# Nanobody substitutions against a Clostridium DUF4879 protein

The target was a DUF4879 domain-containing protein from Clostridium.

Target sequence: MKNLAKVFSALALALGMFFITPTTQAQAVITAPALSYFEIGGMSEQPDEGYQMFQDNKVETDGTIYVKVQQMGYGNTSIKVNGASRNFQETNREAITEISPKQGRIVVGWNITYKIDNLPKGINNIEFMCIGTSSSRVMRDTAIILKL

Starting nanobody, numbered sequentially along the chain: QVQLVESGGGLVQTGGSLRLSCAASGRTFSTYAFGWFRQAPGKEREFVSSIGRYDGFTFYANSVKGRFTISRDNAKNTVYLQMNSLKAEDTAVYYCAAAERGGGLPFSPSRYQYWGQGTQVTVSS

Predicted starting complex, target first:
Amino acid sequence: MKNLAKVFSALALALGMFFITPTTQAQAVITAPALSYFEIGGMSEQPDEGYQMFQDNKVETDGTIYVKVQQMGYGNTSIKVNGASRNFQETNREAITEISPKQGRIVVGWNITYKIDNLPKGINNIEFMCIGTSSSRVMRDTAIILKL
Amino acid sequence: QVQLVESGGGLVQTGGSLRLSCAASGRTFSTYAFGWFRQAPGKEREFVSSIGRYDGFTFYANSVKGRFTISRDNAKNTVYLQMNSLKAEDTAVYYCAAAERGGGLPFSPSRYQYWGQGTQVTVSS
């Protein structure tokens, strides 16, 4: 994903009609990649096995789960369980990078693991909401987990 | 909007290997997530593995973790499942599936809108 915007060097009008302007040294325009993708990929009762999946969406432990998401672009995440805000902990973040001609290797997204503790017995509708830091874009994804 | 064709199934002895391929038609291959599912006779279809749209987003059923590897080649519009150390219980019809975007967990068949016809894998002792 490339930086999106060229944002201001000082631009001057050339004589006559308009800015022919100065080729001021262009400042490197650094635009944080906009939030463009957010998806729940998997869940586990164990952090070191974050690629393993629950059979039948059921959890038998103390209600602690680990959820892996993929996020492209910059954003801030919040979590609700059955409509109520829930505390969570980010336990891992693996960068996804691209080569930018002006900036070299830049981070464009992440694979992120979140820990959610103390899920109550019964059906849990878990909603992730991610709000872009450089835009007002909001992205959501959900999963349903039965705590036994 | 995408058609999926699996290949590479066949008969193999216990401990052997096979590589399944899923060829996807269409220009939007890179926007899909993919999954492999399998169904043995008399059993329900079960999740095997999935691969997300972007790097590093792979998931495996516990029964195949460490033995199977999913990968994708966006230039060839193809998803692969490398199956090593095959066991009799891996005998099944294997299905490739594709999902356009978001929603649901990769182990749920309802996440996937497009399905291949399947390829038979038979593991004999």

All structures and binding outcomes here were computed, and none was measured.

## 1. Asp55Asn and Phe107Leu

Asp55Asn with Phe107Leu yielded a binder predicted to grip the target far less firmly than the starting design. In CDR2, the Asp55 backbone had hydrogen-bonded to target Gln70 and Asn111, while Phe107 in CDR3 had rested on target Met53 and Asn57. The mutant had no reliable pose, so neither substitution could be singled out, and both were dropped.

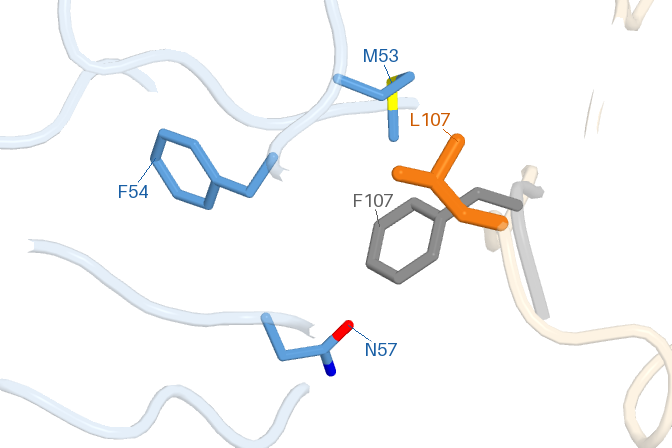
Phe107Leu overlaid on the earlier pose, with the old side chain gray, the new one orange, and target Met53, Phe54 and Asn57 blue. Only one of the repeated predictions is pictured each time, with dashes for its possible hydrogen bonds; the discussion ignores those that don't recur across predictions.

## 2. Gly103Ser and Ser108Glu

With Gly103Ser and Ser108Glu, predicted affinity rose above that of the starting design, and both CDR3 substitutions were kept. Position 103 lost a glancing contact with target Asp141, while position 108, previously without a steady partner, now grazed target Asn57. These marginal contacts did not explain the gain.

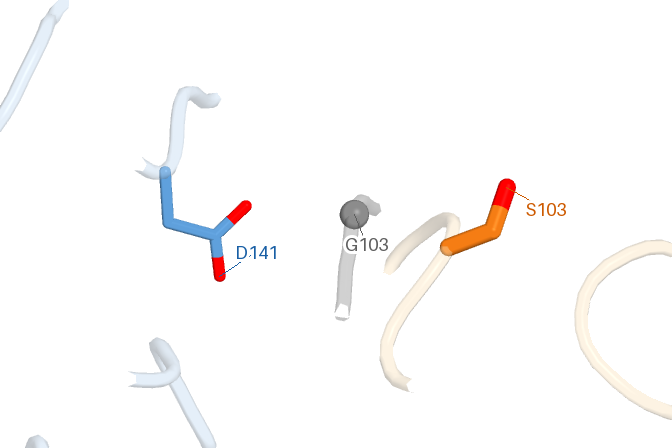
Gly103Ser beside target Asp141.

## 3. Phe57Tyr and Pro106Asn

The binder with Phe57Tyr and Pro106Asn was a much weaker predicted hit than the best design so far. Phe57 in CDR2 had nestled among target Ile40, Gly41, Lys68, Val69, Gln70 and Asn111, and Pro106 in CDR3 had covered target Gly41. Burying new polar groups there may have been costly, but the mutant could not be placed reliably.

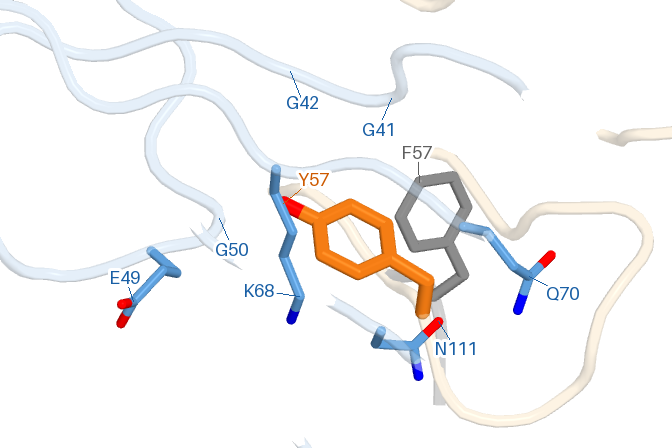
Phe57Tyr overlaid on the earlier pose, near target Gly41, Lys68, Gln70 and Asn111.

## 4. Arg53Leu and Asp55Thr

Arg53Leu with Asp55Thr appeared highly detrimental to predicted binding relative to the best design so far. Arg53 had lain against target Tyr37, and the Asp55 backbone had bonded to target Gln70 and Asn111. No convincing complex emerged. Replacing two charged residues with neutral, branched ones may have reshaped CDR2.

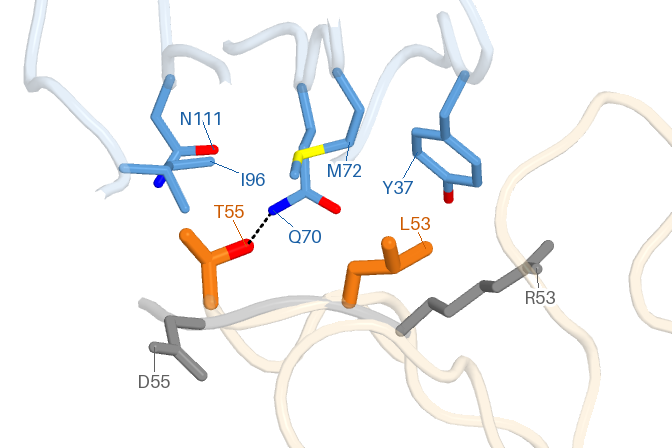
Arg53Leu and Asp55Thr with target Tyr37, Gln70 and Asn111.

## 5. Phe59Trp

Phe59Trp gave a binder expected to hold the target far less firmly than the best design so far. Phe59 in CDR2 had covered target Gly41, Gly42 and Lys68, where the glycines offered bare backbone suited to a flat ring. The larger indole was presumably harder to accommodate, and this mutant's pose was uncertain.

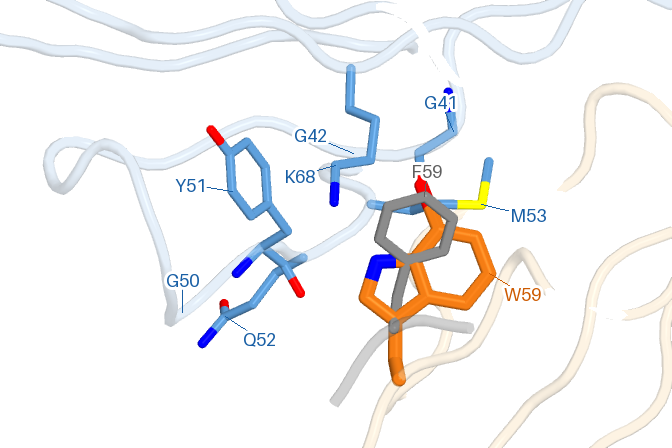
Phe59Trp with target Gly41, Gly42, Tyr51, Met53 and Lys68.

## 6. Tyr54Leu and Phe57Ile

With Tyr54Leu and Phe57Ile, computed affinity fell far below that of the best design so far. Tyr54 in CDR2 had contacted target Tyr37, Gln70 and Met72, and its backbone had bonded to that glutamine. Phe57 had bridged the target strands carrying Gly41 and Gln70. The mutant lacked a dependable pose, suggesting that hydrophobicity alone could not replace one or both rings.

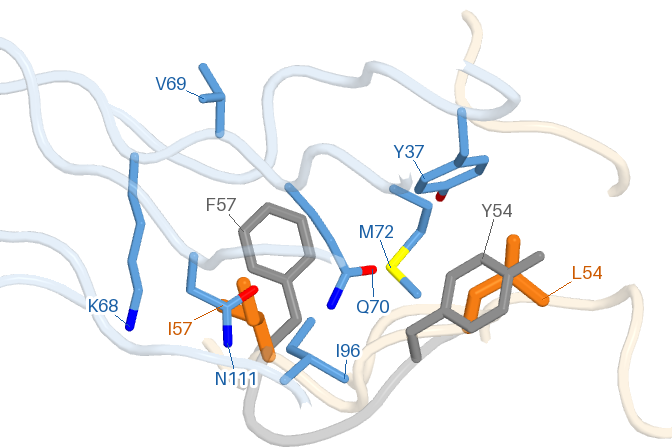
Tyr54Leu and Phe57Ile overlaid on the earlier pose, near target Tyr37, Lys68, Gln70 and Met72.

## 7. Ala99Lys and Phe107Ser

The binder with Ala99Lys and Phe107Ser was a stronger predicted hit than the best design so far, and both CDR3 substitutions were carried forward. Ala99 had made no lasting contact, whereas the long, positive lysine formed a salt bridge with target Glu39. Phe107 had leaned on target Phe54, Gln55 and Asn57; serine instead hydrogen-bonded to the backbone of target Phe54.

Elsewhere, binder Arg101 gained a hydrogen bond to the backbone of target Phe38, binder Gly104 paired backbones with target Thr142, and binder Leu105 reached target Gly42. The loop seemed to have settled more closely, though neither substitution could be credited alone.

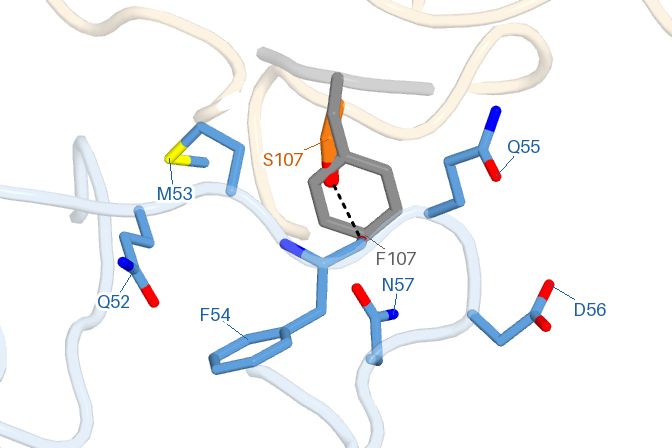
Phe107Ser with target Met53, Phe54, Gln55 and Asn57.

## 8. Gly56Asp and Gly102Leu

Gly56Asp with Gly102Leu appeared very harmful to modelled binding compared with the best design so far. The Gly56 backbone in CDR2 had hydrogen-bonded to target Asn111, while Gly102 in CDR3 had only brushed target Glu39 and Asp141. No credible pose remained. Glycine allows tight turns and close approaches, which either loop may have needed.

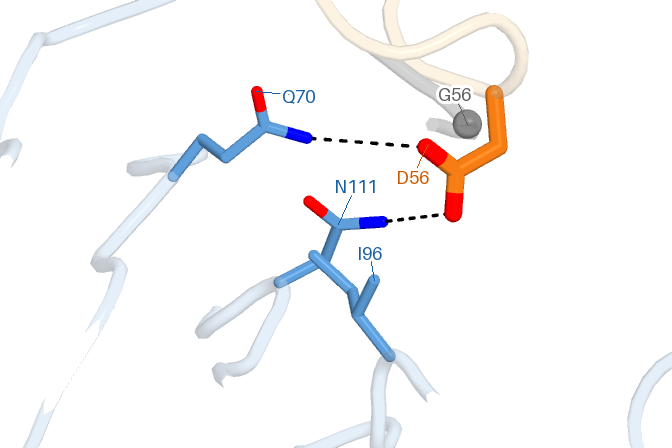
Gly56Asp with target Gln70, Ile96 and Asn111.

## 9. Phe59Trp and Arg101Phe

Phe59Trp with Arg101Phe produced a binder predicted to grip less firmly than the best design so far. Here tryptophan retained the contacts of Phe59 with target Gly41, Gly42, Met53 and Lys68, and added Tyr51. In CDR3, Phe101 still touched target Tyr37 and Glu39, but lost arginine's contact with target Met139 and its hydrogen bonds to the target backbone at Phe38 and Arg140.

Binder Phe57 gained contact with target Glu39, but binder Asp55 and Gly104 lost their bonds to target Asn111 and Thr142, respectively, and binder Leu105 left target Gly42. The extra packing apparently did not repay these losses.

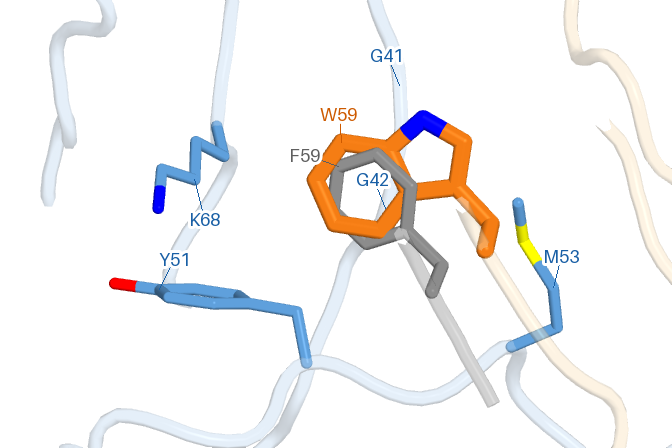
Phe59Trp among target Gly41, Gly42, Tyr51, Met53 and Lys68.

## 10. Phe57Thr and Phe59Val

With Phe57Thr and Phe59Val, predicted affinity dropped steeply from that of the best design so far. Together the two rings had covered the target surface around Gly41 and Lys68. The short, branched replacements probably could not span that patch, although there was no trustworthy pose to confirm it.

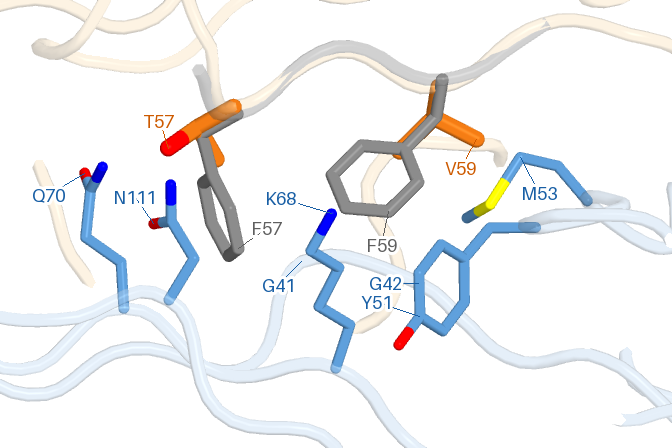
Phe57Thr and Phe59Val overlaid on the earlier pose, near target Gly41, Gly42, Lys68 and Gln70.

## 11. Phe59Tyr

The binder with Phe59Tyr was modelled as a far weaker hit than the best design so far. Adding just a hydroxyl to the ring that had lain on target Gly41, Gly42, Met53 and Lys68 left the binder without a well-defined pose. Taken with the tryptophan and valine mutants, this suggested a site closely matched to phenylalanine's size and nonpolar character.

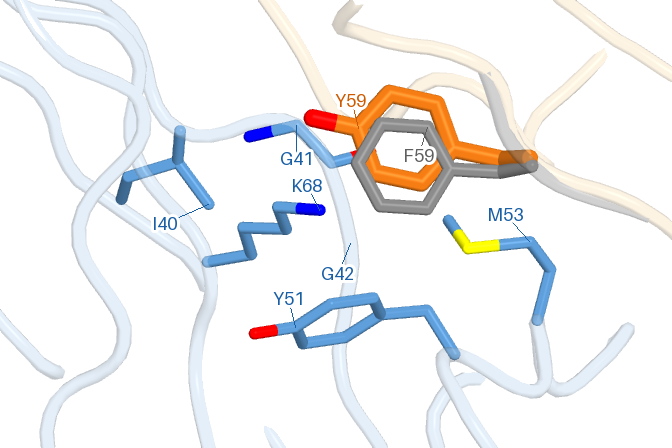
Phe59Tyr overlaid on the earlier pose, near target Gly41, Gly42, Met53 and Lys68.

## 12. Tyr54Arg and Leu105Arg

Tyr54Arg with Leu105Arg appeared severely detrimental to predicted binding relative to the best design so far. Tyr54 had sat against target Tyr37, Gln70 and Met72, and Leu105 in CDR3 against target Gly42, Asn57 and Ala143. These uncharged patches may have offered little compensation for burying arginine, and the mutant found no convincing placement.

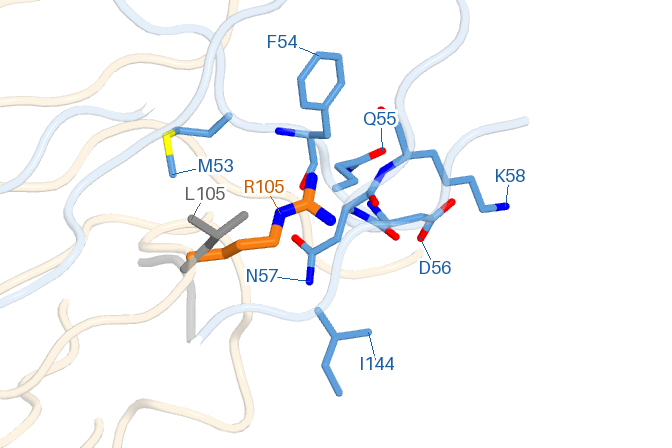
Leu105Arg overlaid on the earlier pose, near target Gln55, Asp56, Asn57 and Ile144.

## 13. Tyr54Leu and Arg101Phe

Tyr54Leu with Arg101Phe yielded a binder expected to hold on far less firmly than the best design so far. Leu54 kept contact with target Met72 and reached Ile96, but lost target Tyr37 and Gln70, including the hydrogen bond. Phe101 retained none of arginine's contacts around target Tyr37 and Arg140.

The binder's Gly104 backbone gained a bond to target Asp141, but binder Gly56, Asn62 and Leu105 lost interactions with target Asn111, Gln52 and Gly42, respectively. Both substitutions withdrew contact from target Tyr37, which may have unsettled the wider interface.

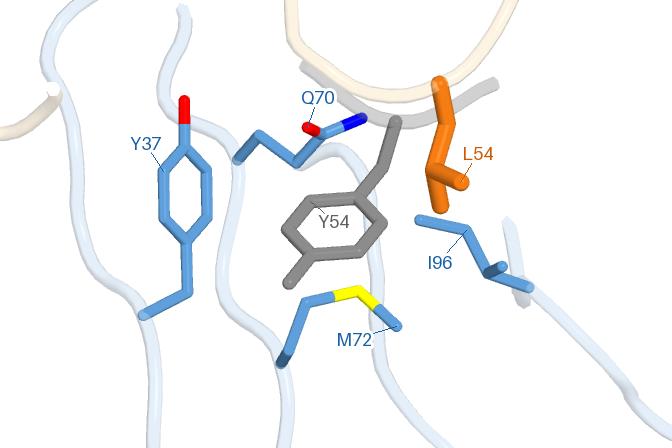
Tyr54Leu with target Tyr37, Gln70, Met72 and Ile96.

## 14. Pro106Ala

With Pro106Ala, computed affinity rose above that of the best design so far, and the substitution was kept. Proline had touched target Gly41 and Met53. Alanine stayed against the glycine and added a backbone-to-backbone hydrogen bond with it. Unlike proline, alanine has a backbone NH to donate, which plausibly explained the gain. It came even though binder Asn62 lost contact with target Gln52 and binder Arg101 lost its bonds to target Phe38 and Arg140.

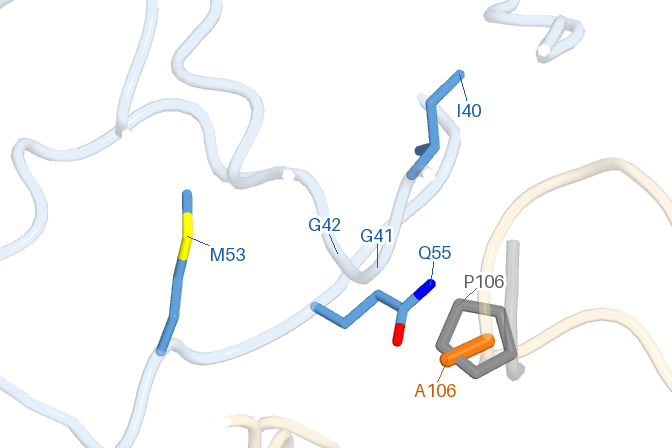
Pro106Ala with target Ile40, Gly41, Gly42 and Met53.

## 15. Asp55Leu

The binder with Asp55Leu was a much weaker predicted hit than the best design so far and had no reliable pose. Asp55 had bonded to target Gln70 and Asn111 through its backbone, so the contacts did not directly explain why the side chain mattered. Aspartate may have stabilized the CDR2 turn, which would also fit the paired mutants containing asparagine or threonine here.

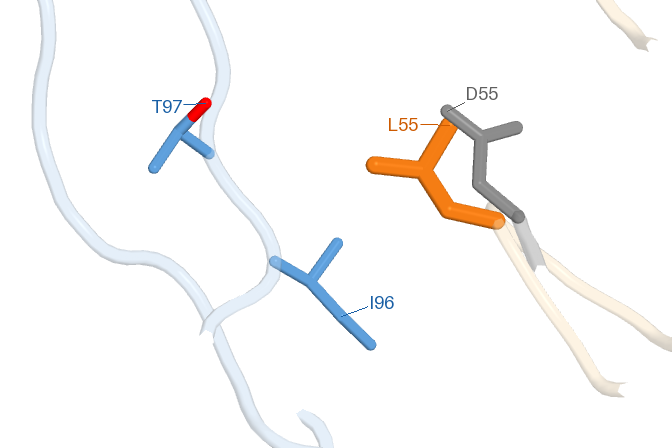
Asp55Leu with target Ile96 and Thr97.

## 16. Leu105Asn

Leu105Asn appeared detrimental to modelled binding compared with the best design so far. Leucine had fitted among target Gly42, Met43, Asn57 and Ala143. Asparagine kept the methionine contact and hydrogen-bonded to target Asn57, but gave up the other packing. Binder Arg111 also lost its bond to the backbone of target Ile40. Nonpolar coverage seemed worth more here than the new hydrogen bond.

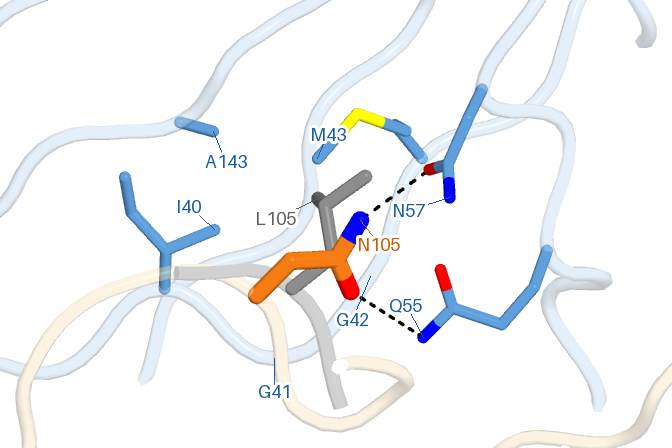
Leu105Asn with target Gly42, Met43, Asn57 and Ala143.

## 17. Tyr54Pro and Ala106Val

Tyr54Pro with Ala106Val gave a binder predicted to grip far less firmly than the best design so far. Both original residues had combined packing with a backbone hydrogen bond, Tyr54 at target Gln70 and Ala106 at target Gly41. Proline removed the aromatic ring and restricted the backbone, while valine may have crowded the target strand. Without a dependable pose, the cause stayed unresolved.

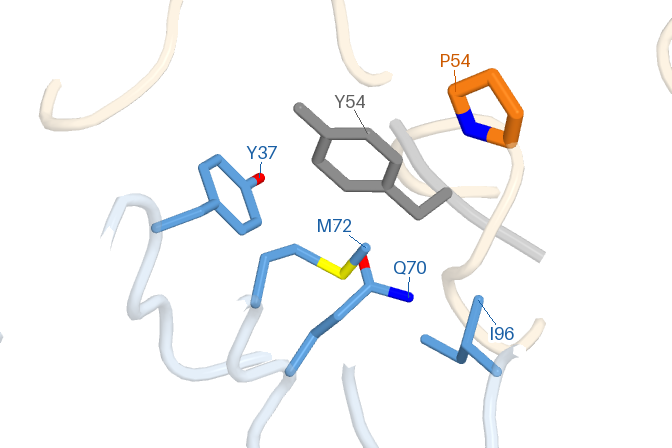
Tyr54Pro overlaid on the earlier pose, near target Tyr37, Gln70, Met72 and Ile96.

## The final design

The best design overall was mutant 14, carrying Ala99Lys, Gly103Ser, Pro106Ala, Phe107Ser and Ser108Glu, all in CDR3. It was predicted to bind far better than the starting nanobody, with a confidently modelled interface.

Final sequence: QVQLVESGGGLVQTGGSLRLSCAASGRTFSTYAFGWFRQAPGKEREFVSSIGRYDGFTFYANSVKGRFTISRDNAKNTVYLQMNSLKAEDTAVYYCAAKERGSGLASEPSRYQYWGQGTQVTVSS

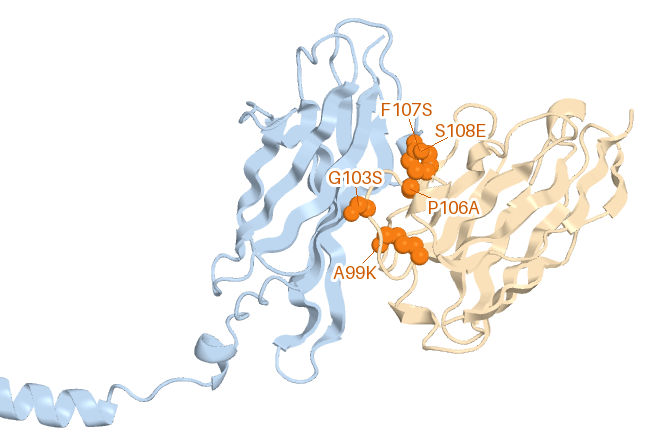
The final complex, with the target pale blue, the binder pale orange and the side chains that differ from the start as orange spheres.

## What this target wants from a binder

The predictions favored aromatic CDR2 side chains against the target's strands: binder Tyr54 on target Tyr37, Gln70 and Met72, and binder Phe57 and Phe59 around target Gly41 and Lys68. They also favored keeping binder Asp55 and Gly56, whose backbones supplied hydrogen bonds. Single substitutions supported the preferences at positions 55 and 59; the others rested on paired changes.

In CDR3, they favored nonpolar Leu105 near target Met43 and Ala143, with small residues at 104 and 106 bonding to the target backbone at Thr142 and Gly41. Binder Lys99, opposite target Glu39, and Ser107 were favored as a pair, though only the lysine kept a steady contact in the final complex.

The changes to avoid in the binder, according to these predictions, were replacing the CDR2 rings even with other aromatics, disturbing positions 55 and 56, making position 105 polar, and blocking the backbone NH at 106 with proline.